Side-chain replacements in a minibinder designed against a Myxococcia arsenate reductase

The surface covered by the binder, on the glutaredoxin-type arsenate reductase from Myxococcia, centred on a β-strand and neighbouring acidic loops. It offered backbone groups for hydrogen bonding, hydrophobic side chains for packing and carboxylates for salt bridges. All structures and binding effects described here were computed, and would need to be confirmed by experiment.

Target sequence: MALPTSKDDLLLLHNPKCSKSRATRDLLEERGVDFRIRLYLEDPLDRGELAELAARLGKPAIGFTRTGQAEFAEAGLDPSSPDDAVLAAMAGAPILMERPILVRGDRAAIGRPPENVLQLLDPPLGE

Starting sequence of the 84-residue binder: MAGLSPEEKKKKRKRLRRRFKRRRKRKIARAGKYFSRWLALLPKSKAGTLNATEKFNFPMYFDQYVKTLQQLAEDPAKERKKLQ

Co-folded model of the target and the binder:
């Protein structure tokens, strides 16, 4: 599943075991918006998709990496590692990606706190 | 509506009717999107070839479609209450 490019397609990169990811899903449902879910631990983003996600987030790869996970150090990474090394590690170990992330068109937002994704709902879908 | 002139009350009702119509249009479009997404996955569901994301989404798309239809069925009564 490629990252959507249409501003009318919302994609939530979701981990059902994560409370903030569930809260973000609930918030989107409460707001009555349609969206798709990608279970990124079961259906990982490849390196190209992660590079695109970084651009849509407006962040370097490290900026949406869970550096406290054991897999970060196990990949030989530290906070000064090159962006392409971080992206490669994240592609090989999806647990390293911060979650949840909502994607809309050329933008994305991390749902920490969950309300942070609501900035992507302006303009409303279908406008 | 307390404290409003008859003309102000009429303008408020007209604005509410316009807002209600826009929201209803969006619900119709949303229901259509969920149904189409569900329908697109139906052959894979019958063939047992859904991946993990699709297995999660397939029942969710139908549930959201039904939920949206239920909201549409409730809209006329809710509009009448707000315009009273």
């Amino acid at each position: 599943m490629a990252l959507p490019t249409s501003k009318d397609d919302l994609l939530l990169l979701h981990n059902p075991k994560c409370s903030k990811s569930r809260a973000t899903r609930d918030l989107l449902e409460e707001r009555g918006v349609d969206f798709r879910i990608r279970l990124y631990l079961e259906d990982p983003l490849d390196r190209g998709e992660l590079a695109e996600l970084a651009a849509r987030l407006g962040k370097p790869a490290i900026g949406f990496t869970r550096t406290g996970q054991a897999e970060f150090a196990e990949a030989g990474l530290d906070p000064s590692s090159p962006d392409d090394a971080v992206l490669a590690a994240m592609a090989g170990a999806p647990i390293l990606m911060e979650r949840p992330i909502l994607v809309r068109g050329d933008r994305a937002a991390i749902g920490r706190p969950p309300e942070n994704v609501l900035q992507l709902l302006d303009p409303p879908l279908g406008e | 509506m307390a404290g409003l002139s008859p003309e102000e009350k009429k303008k408020k009702r007209k604005r509410l009717r316009r807002r209600f119509k826009r929201r209803r249009k969006r619900k119709i479009a949303r229901a259509g999107k969920y149904f189409s997404r569900w329908l697109a996955l139906l052959p894979k569901s019958k063939a047992g070839t859904l991946n993990a994301t699709e297995k999660f989404n397939f029942p969710m798309y139908f549930d959201q479609y039904v939920k949206t239809l239920q909201q549409l069925a409730e809209d006329p009564a809710k509009e009448r209450k707000k315009l009273q």

The starting design used two helices. From the first, Arg30, Lys33, Tyr34 and Arg37 engaged the target around Gly32–Arg36 and at Asp8 and Asp9. From the second, Ala52, Thr53, Phe56 and Asn57 covered target His14, Ile37, Leu39, Glu42 and Asp43. Each mutant carried two binder replacements and was compared with the reference, the best design up to that point, initially the starting design. Replacements were carried forward only when a mutant became the reference.

For the R30E/N57Q mutant, the predicted affinity declined sharply, and no reliable bound arrangement emerged. Arg30 had donated a hydrogen bond to the backbone of target Gly32 and lain against Val33 and Asp34, where glutamate would bring like charges together. Glutamine kept the amide of Asn57, but its extra length may have spoiled the bond to the target's Ile37 backbone.

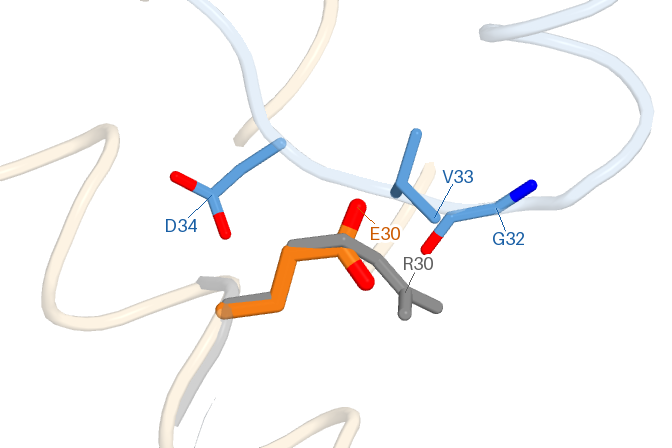
R30E, overlaid on the earlier design's pose beside target Gly32, Val33 and Asp34, with the old side chain gray, the new one orange and target residues blue. In every panel, a dashed line is a polar contact in that particular model; the text counts only contacts that most of the models share.

The R30L/Y61F mutant was predicted to bind the target much worse, and could not be placed with confidence. Leucine could supply neither the charge nor the side-chain hydrogen bond of Arg30. Tyr61 had only grazed target Phe35 and Arg36, making its lost hydroxyl the less likely cause.

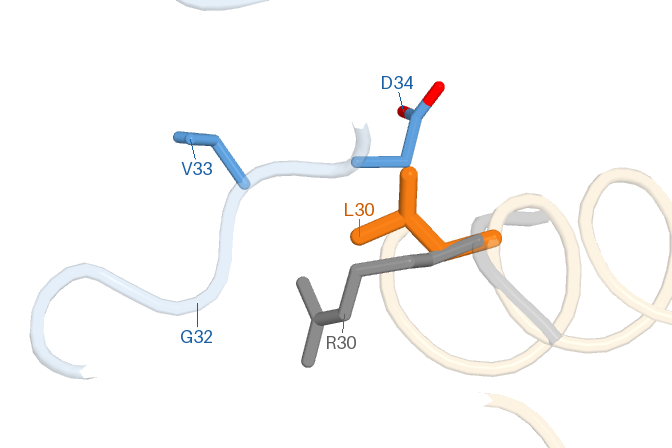
R30L, overlaid on the earlier pose, with target Gly32, Val33 and Asp34.

With M60F and T68I applied, predicted binding was greatly enhanced, and this mutant became the reference. Met60, in the second helix, had scarcely reached target Phe35 and Ile37, whereas Phe60 packed against both, plausibly because a broad, rigid ring covered this hydrophobic patch better. Binder Lys67 also gained a salt bridge to target Glu29. Neither residue at position 68 made a lasting contact, although an indirect contribution could not be excluded.

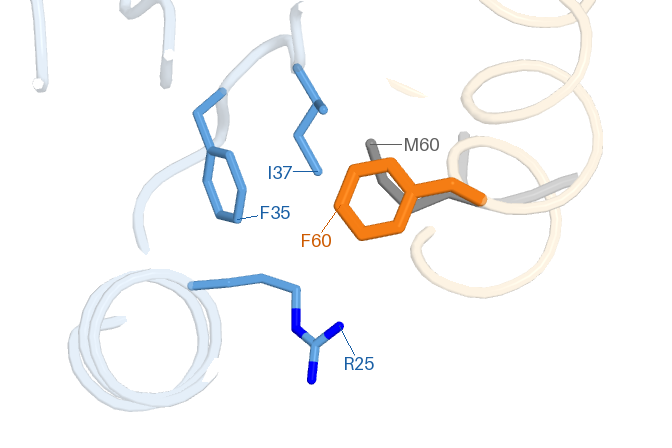
M60F with target Arg25, Phe35 and Ile37.

For the K33R/F60M mutant, the computed affinity declined. Arg33 kept the packing and salt bridge that Lys33 had made with target Asp34. The restored methionine again made only glancing contact with target Phe35 and Ile37, while binder Gln64 lost its packing against target Glu29, Lys67 its salt bridge there, and Phe56 its contact with target Pro16. This suggested that Phe60 helped seat the second helix, though K33R may have shared the cost.

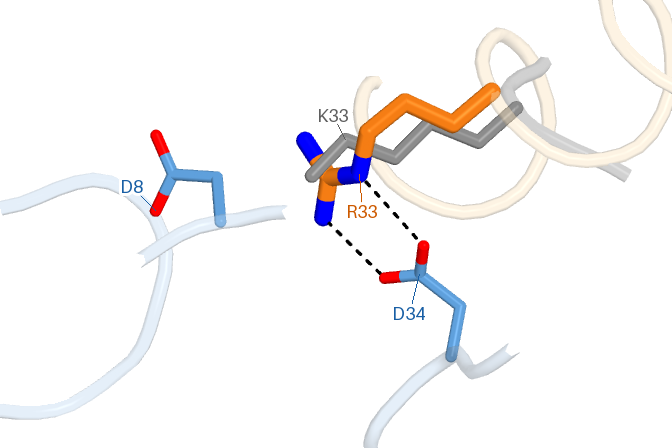
K33R with target Asp8 and Asp34.

The A52E/Q64Y mutant was expected to bind far worse, and its position on the target was uncertain. Ala52 had rested against target Glu42, so a glutamate there risked repulsion. Gln64 had both packed against and hydrogen-bonded to target Glu29, an arrangement that a bulky tyrosine might not reproduce.

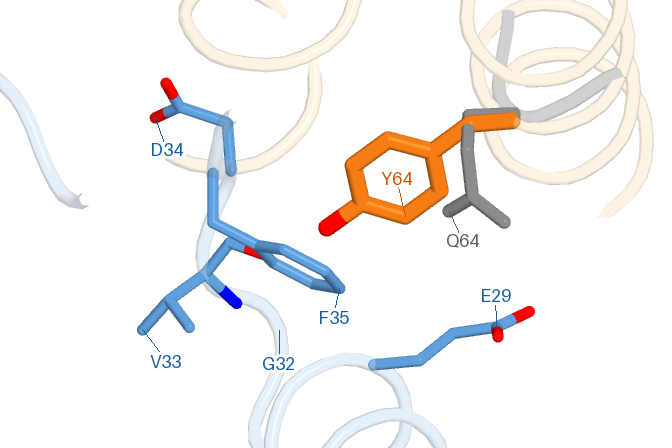
Q64Y, overlaid on the earlier pose, with target Glu29 and Gly32–Phe35.

With K33L and T53V applied, modelled binding was strongly reduced, leaving no dependable complex. Leucine removed the charge that had paired with target Asp34. Valine resembles threonine in shape but lacks the hydroxyl suited to the hydrogen bonds Thr53 had made with target Asp43 and the Leu39 backbone. Either polar loss could have been responsible.

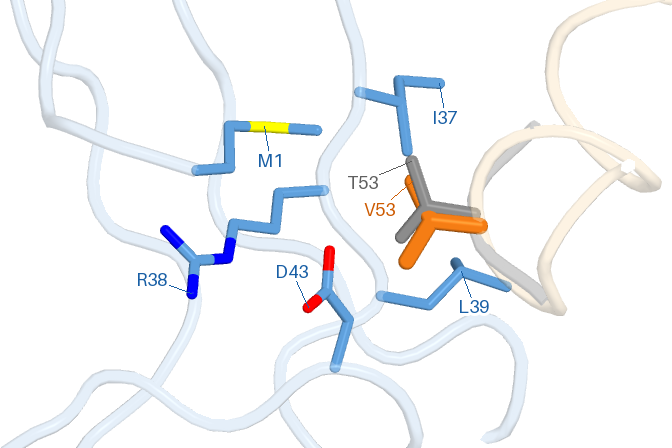
T53V, overlaid on the earlier pose, with target Ile37, Arg38, Leu39 and Asp43.

For the R30Q/F60P mutant, the predicted affinity fell steeply, and no binding mode was well defined. Glutamine can donate hydrogen bonds but is shorter than arginine and uncharged. Proline removed the ring that had covered target Phe35 and Ile37 and, lacking a backbone NH, probably disturbed the second helix.

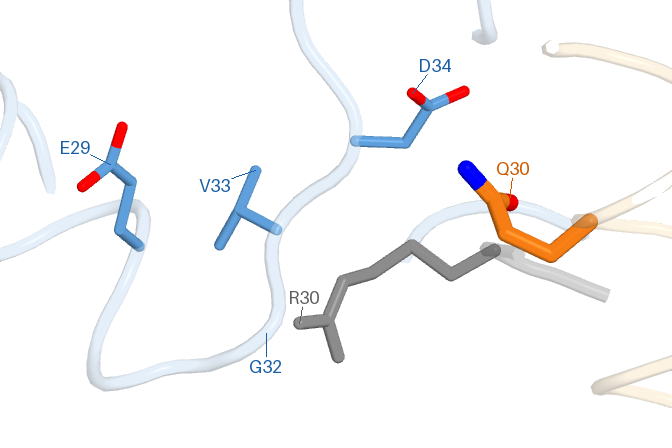
R30Q with target Glu29, Gly32, Val33 and Asp34.

The T53K/N57M mutant was predicted to bind much more weakly and had no trustworthy placement. Thr53 and Asn57 had held the target backbone at Leu39 and Ile37 through short polar side chains. Lysine, although complementary in charge to target Asp43, was probably too long for that role, and methionine had no equivalent of the asparagine amide.

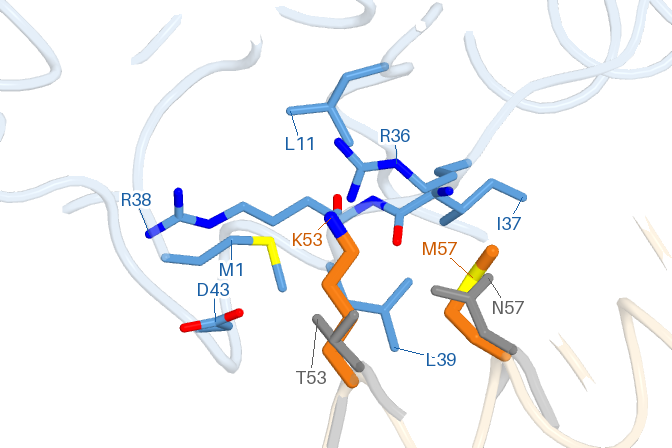
T53K and N57M, overlaid on the earlier pose, with target Arg36–Leu39 and Asp43.

With R37Y and Q64N applied, computed binding was greatly reduced. Binder Tyr37 still lay against target Arg36 but lost the salt bridge that arginine had formed with Asp34. Asn64, one methylene shorter than glutamine, hardly reached target Glu29 and no longer hydrogen-bonded to it. Each helix thus gave up a polar link to an acidic residue.

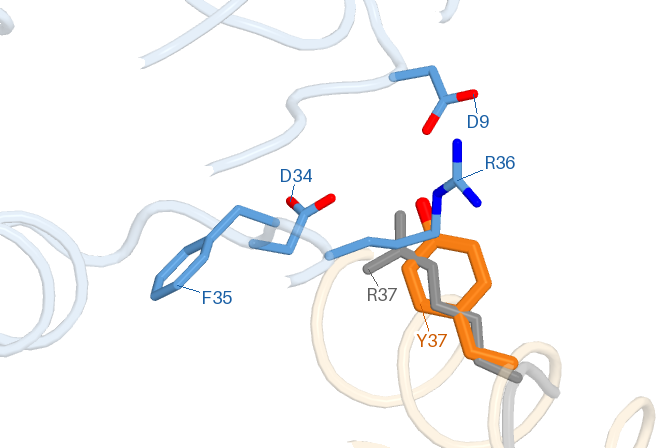
R37Y with target Asp9, Asp34, Phe35 and Arg36.

For the T53D/F56L mutant, the expected affinity dropped substantially. Asp53 kept the bond to the target's Leu39 backbone and packed against Arg38 and Asp43, but the hydrogen bond to Asp43 gave way to an apposition of negative charges. The smaller Leu56 retained target Ile37 and Leu39 while losing His14 and Pro16. A bond gained between binder Tyr34 and the target's Val33 backbone evidently did not compensate.

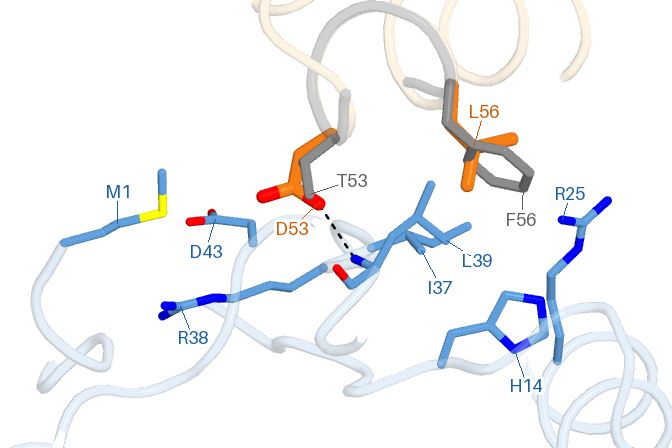
T53D and F56L with target His14, Ile37, Arg38, Leu39 and Asp43.

The R30N/N57M mutant was predicted to bind far worse, with no credible bound position. Asparagine probably lacked the reach of Arg30 along target Gly32–Asp34, and methionine again removed the amide facing the target's Ile37 backbone. Both helices stood to lose a backbone hydrogen bond at once.

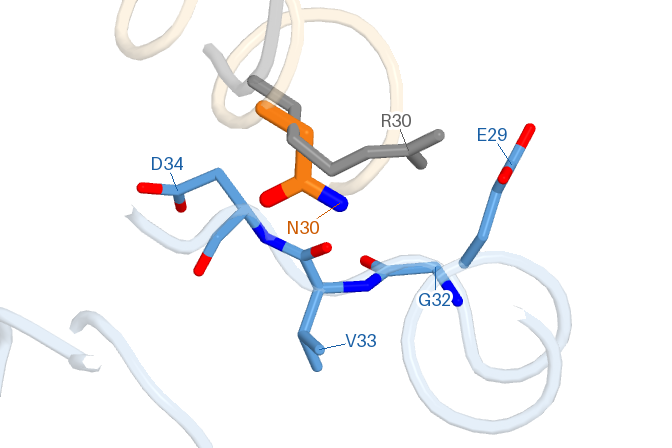
R30N, overlaid on the earlier pose, with target Glu29 and Gly32–Asp34.

With R30I and Y34I applied, predicted binding was severely reduced, and the complex was again poorly defined. Binder Tyr34 had packed against target Asp34 and hydrogen-bonded to the Phe35 backbone, one helical turn from the Arg30 bond to target Gly32. Two branched hydrocarbon side chains seemed ill suited to this polar stretch.

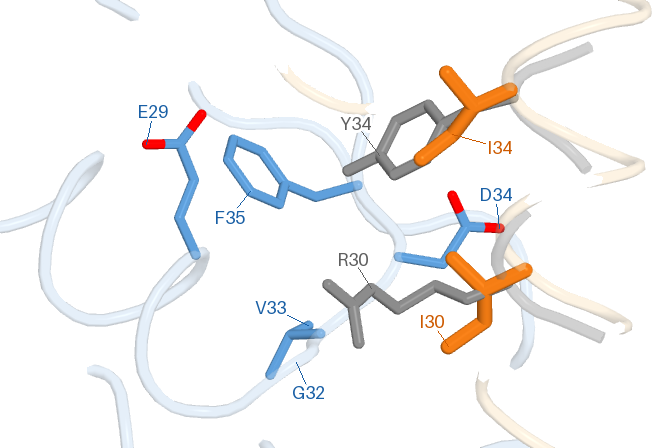
R30I and Y34I with target Glu29 and Gly32–Phe35.

For the F56Y/Y61F mutant, the predicted affinity improved, and it became the reference, retaining Phe60 and Ile68. Tyr56 preserved the packing of phenylalanine against target His14, Pro16, Ile37 and Leu39 and added hydrogen bonds to His14 and Arg25. Phe61 lay against target Arg36, as tyrosine had. The hydroxyl at position 56, meeting polar partners beside a hydrophobic patch, was the likelier source of the gain, though it was not tested alone.

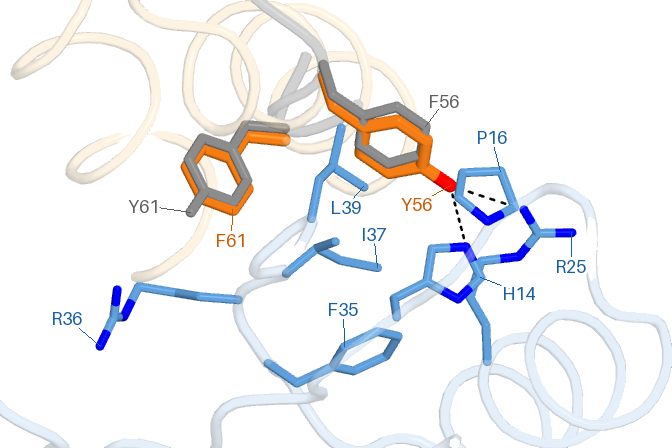
F56Y and Y61F with target His14, Pro16, Arg25, Arg36, Ile37 and Leu39.

The K33R/S36A mutant was computed to bind worse. Arg33 once more reproduced the contacts of lysine with target Asp34, and binder position 36 had no persistent contact with either side chain. On the other helix, Tyr56 lost its hydrogen bond and packing with target His14. The local contacts did not explain this distant change.

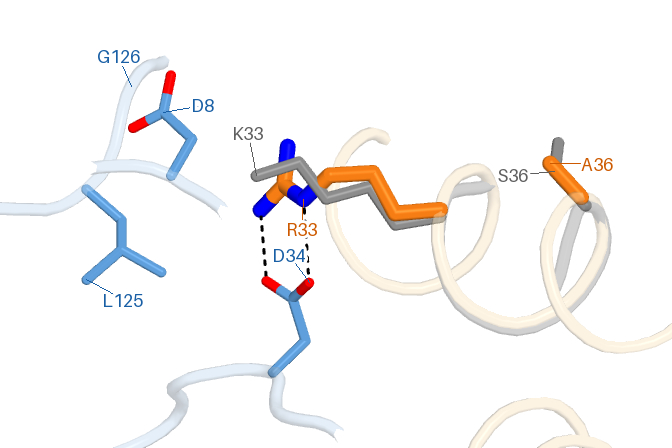
K33R and S36A with target Asp8, Asp34, Leu125 and Gly126.

With R18K and R30L applied, expected binding was much reduced. Position 18 made no sustained contact before or after. Leu30 still touched target Gly32 and Asp34 but lost the Gly32 hydrogen bond and the Val33 contact. Binder Lys33 and Tyr34 ceased to pack against target Asp34, and the Tyr34 backbone bond moved from target Phe35 to Val33. Arg30 therefore appeared to help position its neighbours.

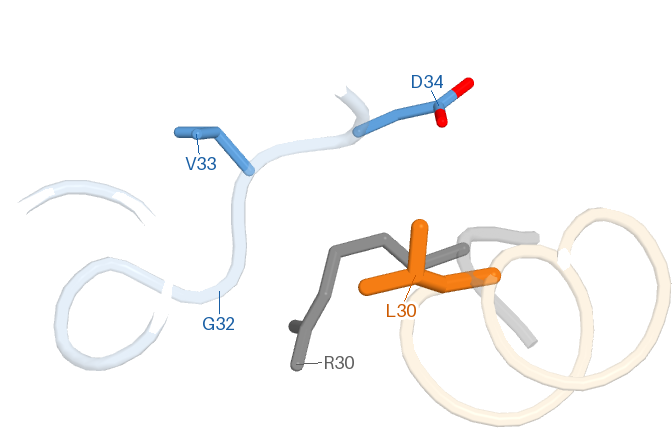
R30L with target Gly32, Val33 and Asp34.

For the A52R/Y56I mutant, the modelled affinity declined. Arg52 kept the contact with target Glu42 and added a hydrogen bond to its backbone. Ile56, however, touched only target Leu39, giving up both tyrosine hydrogen bonds and the packing against His14, Pro16 and Ile37. Binder Thr53 also lost its bond to the target's Leu39 backbone. The loss of the ring probably outweighed any benefit from arginine.

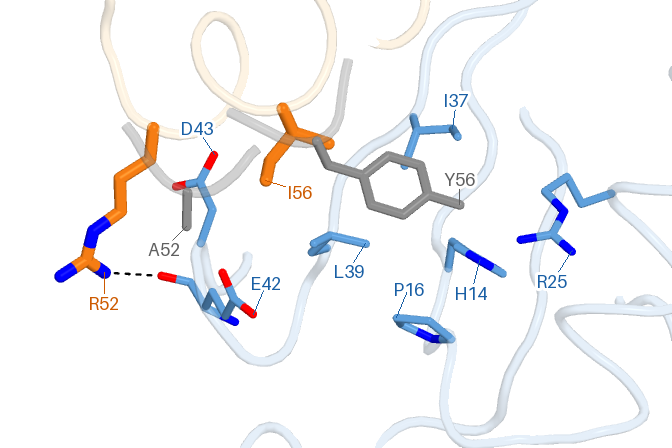
Y56I and A52R with target His14, Pro16, Arg25, Ile37, Leu39 and Glu42.

The N57L/K67H mutant was predicted to bind much worse and could not be reliably positioned. Leucine approximates asparagine in size, but its side chain could not hydrogen-bond to the target's Ile37 backbone. Histidine, shorter than lysine and mostly neutral, was unlikely to sustain the salt bridge to target Glu29.

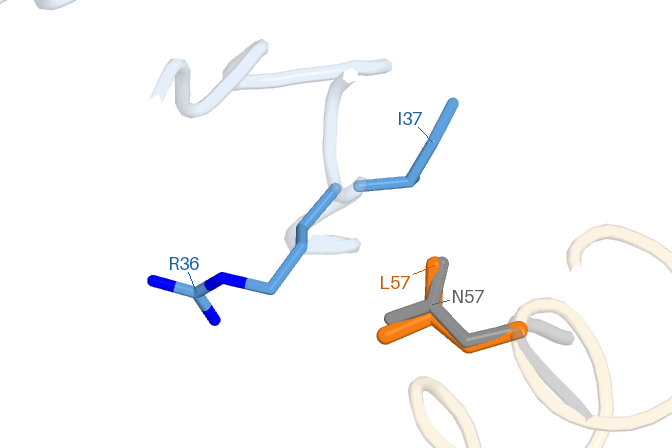
N57L, overlaid on the earlier pose, with target Arg36 and Ile37.

With R37H and A52Q applied, computed binding was greatly reduced. Binder His37 stayed against target Arg36 and removed the pairing of positive charges there, but lost the salt bridge to Asp34, which, as with tyrosine, seemed to matter more. Gln52 touched target Glu42 as alanine had, while neighbouring Thr53 lost its hydrogen bond and packing with target Asp43.

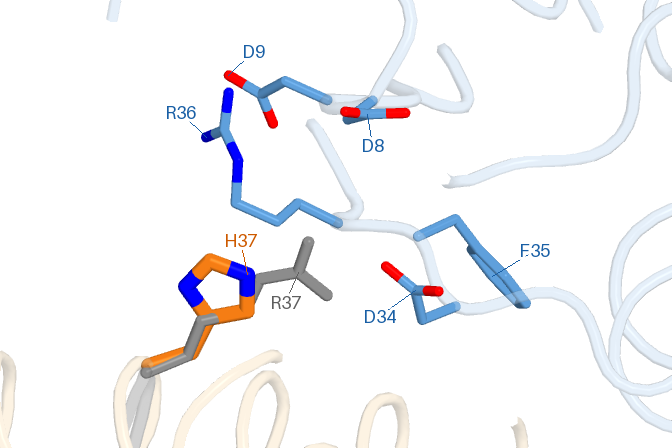
R37H with target Asp8, Asp9, Asp34 and Arg36.

The best design overall was the F56Y/Y61F mutant, which differed from the start by F56Y, M60F, Y61F and T68I. It was predicted to bind far better than the starting design, through a confidently modelled interface.

Final binder sequence: MAGLSPEEKKKKRKRLRRRFKRRRKRKIARAGKYFSRWLALLPKSKAGTLNATEKYNFPFFFDQYVKILQQLAEDPAKERKKLQ

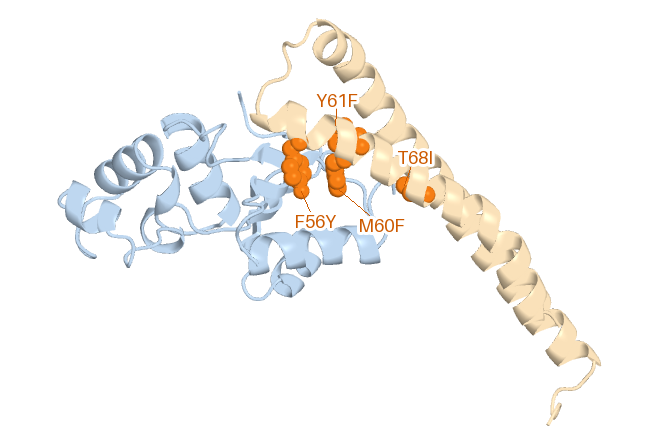
The final complex, with the target pale blue, the binder pale orange and side chains that differ from the start as orange spheres.

Because replacements came in pairs, the preferences of single positions remained inferences. On the first helix, the predictions favored long basic side chains facing the acidic surface: Arg30 bonding to the target's Gly32 backbone, and Lys33 and Arg37 pairing with target Asp34. Binder Tyr34 bonded to the target's Phe35 backbone, and Arg26, never varied, paired with target Glu127. On the second helix, they favored aromatic rings over the hydrophobic patch, with Phe60 on target Phe35 and Ile37, and Tyr56 on Ile37 and Leu39 while bonding to His14 and Arg25. Short polar side chains, Thr53 and Asn57, suited the strand backbone, while the longer Gln64 and Lys67 reached target Glu29. Position 61 accepted either ring tried, and no mutant that enlarged Ala52 came out ahead.

The predictions argued against carboxylates beside target Asp34, Glu42 or Asp43, aliphatic substitutes for the rings at 56 and 60, proline within the second helix, and loss of the charges at 33 and 37. Most consistently, they disfavored disturbing the residues that hydrogen-bonded to the target backbone: every mutant that replaced binder Arg30, Tyr34, Thr53 or Asn57 was predicted to bind far worse.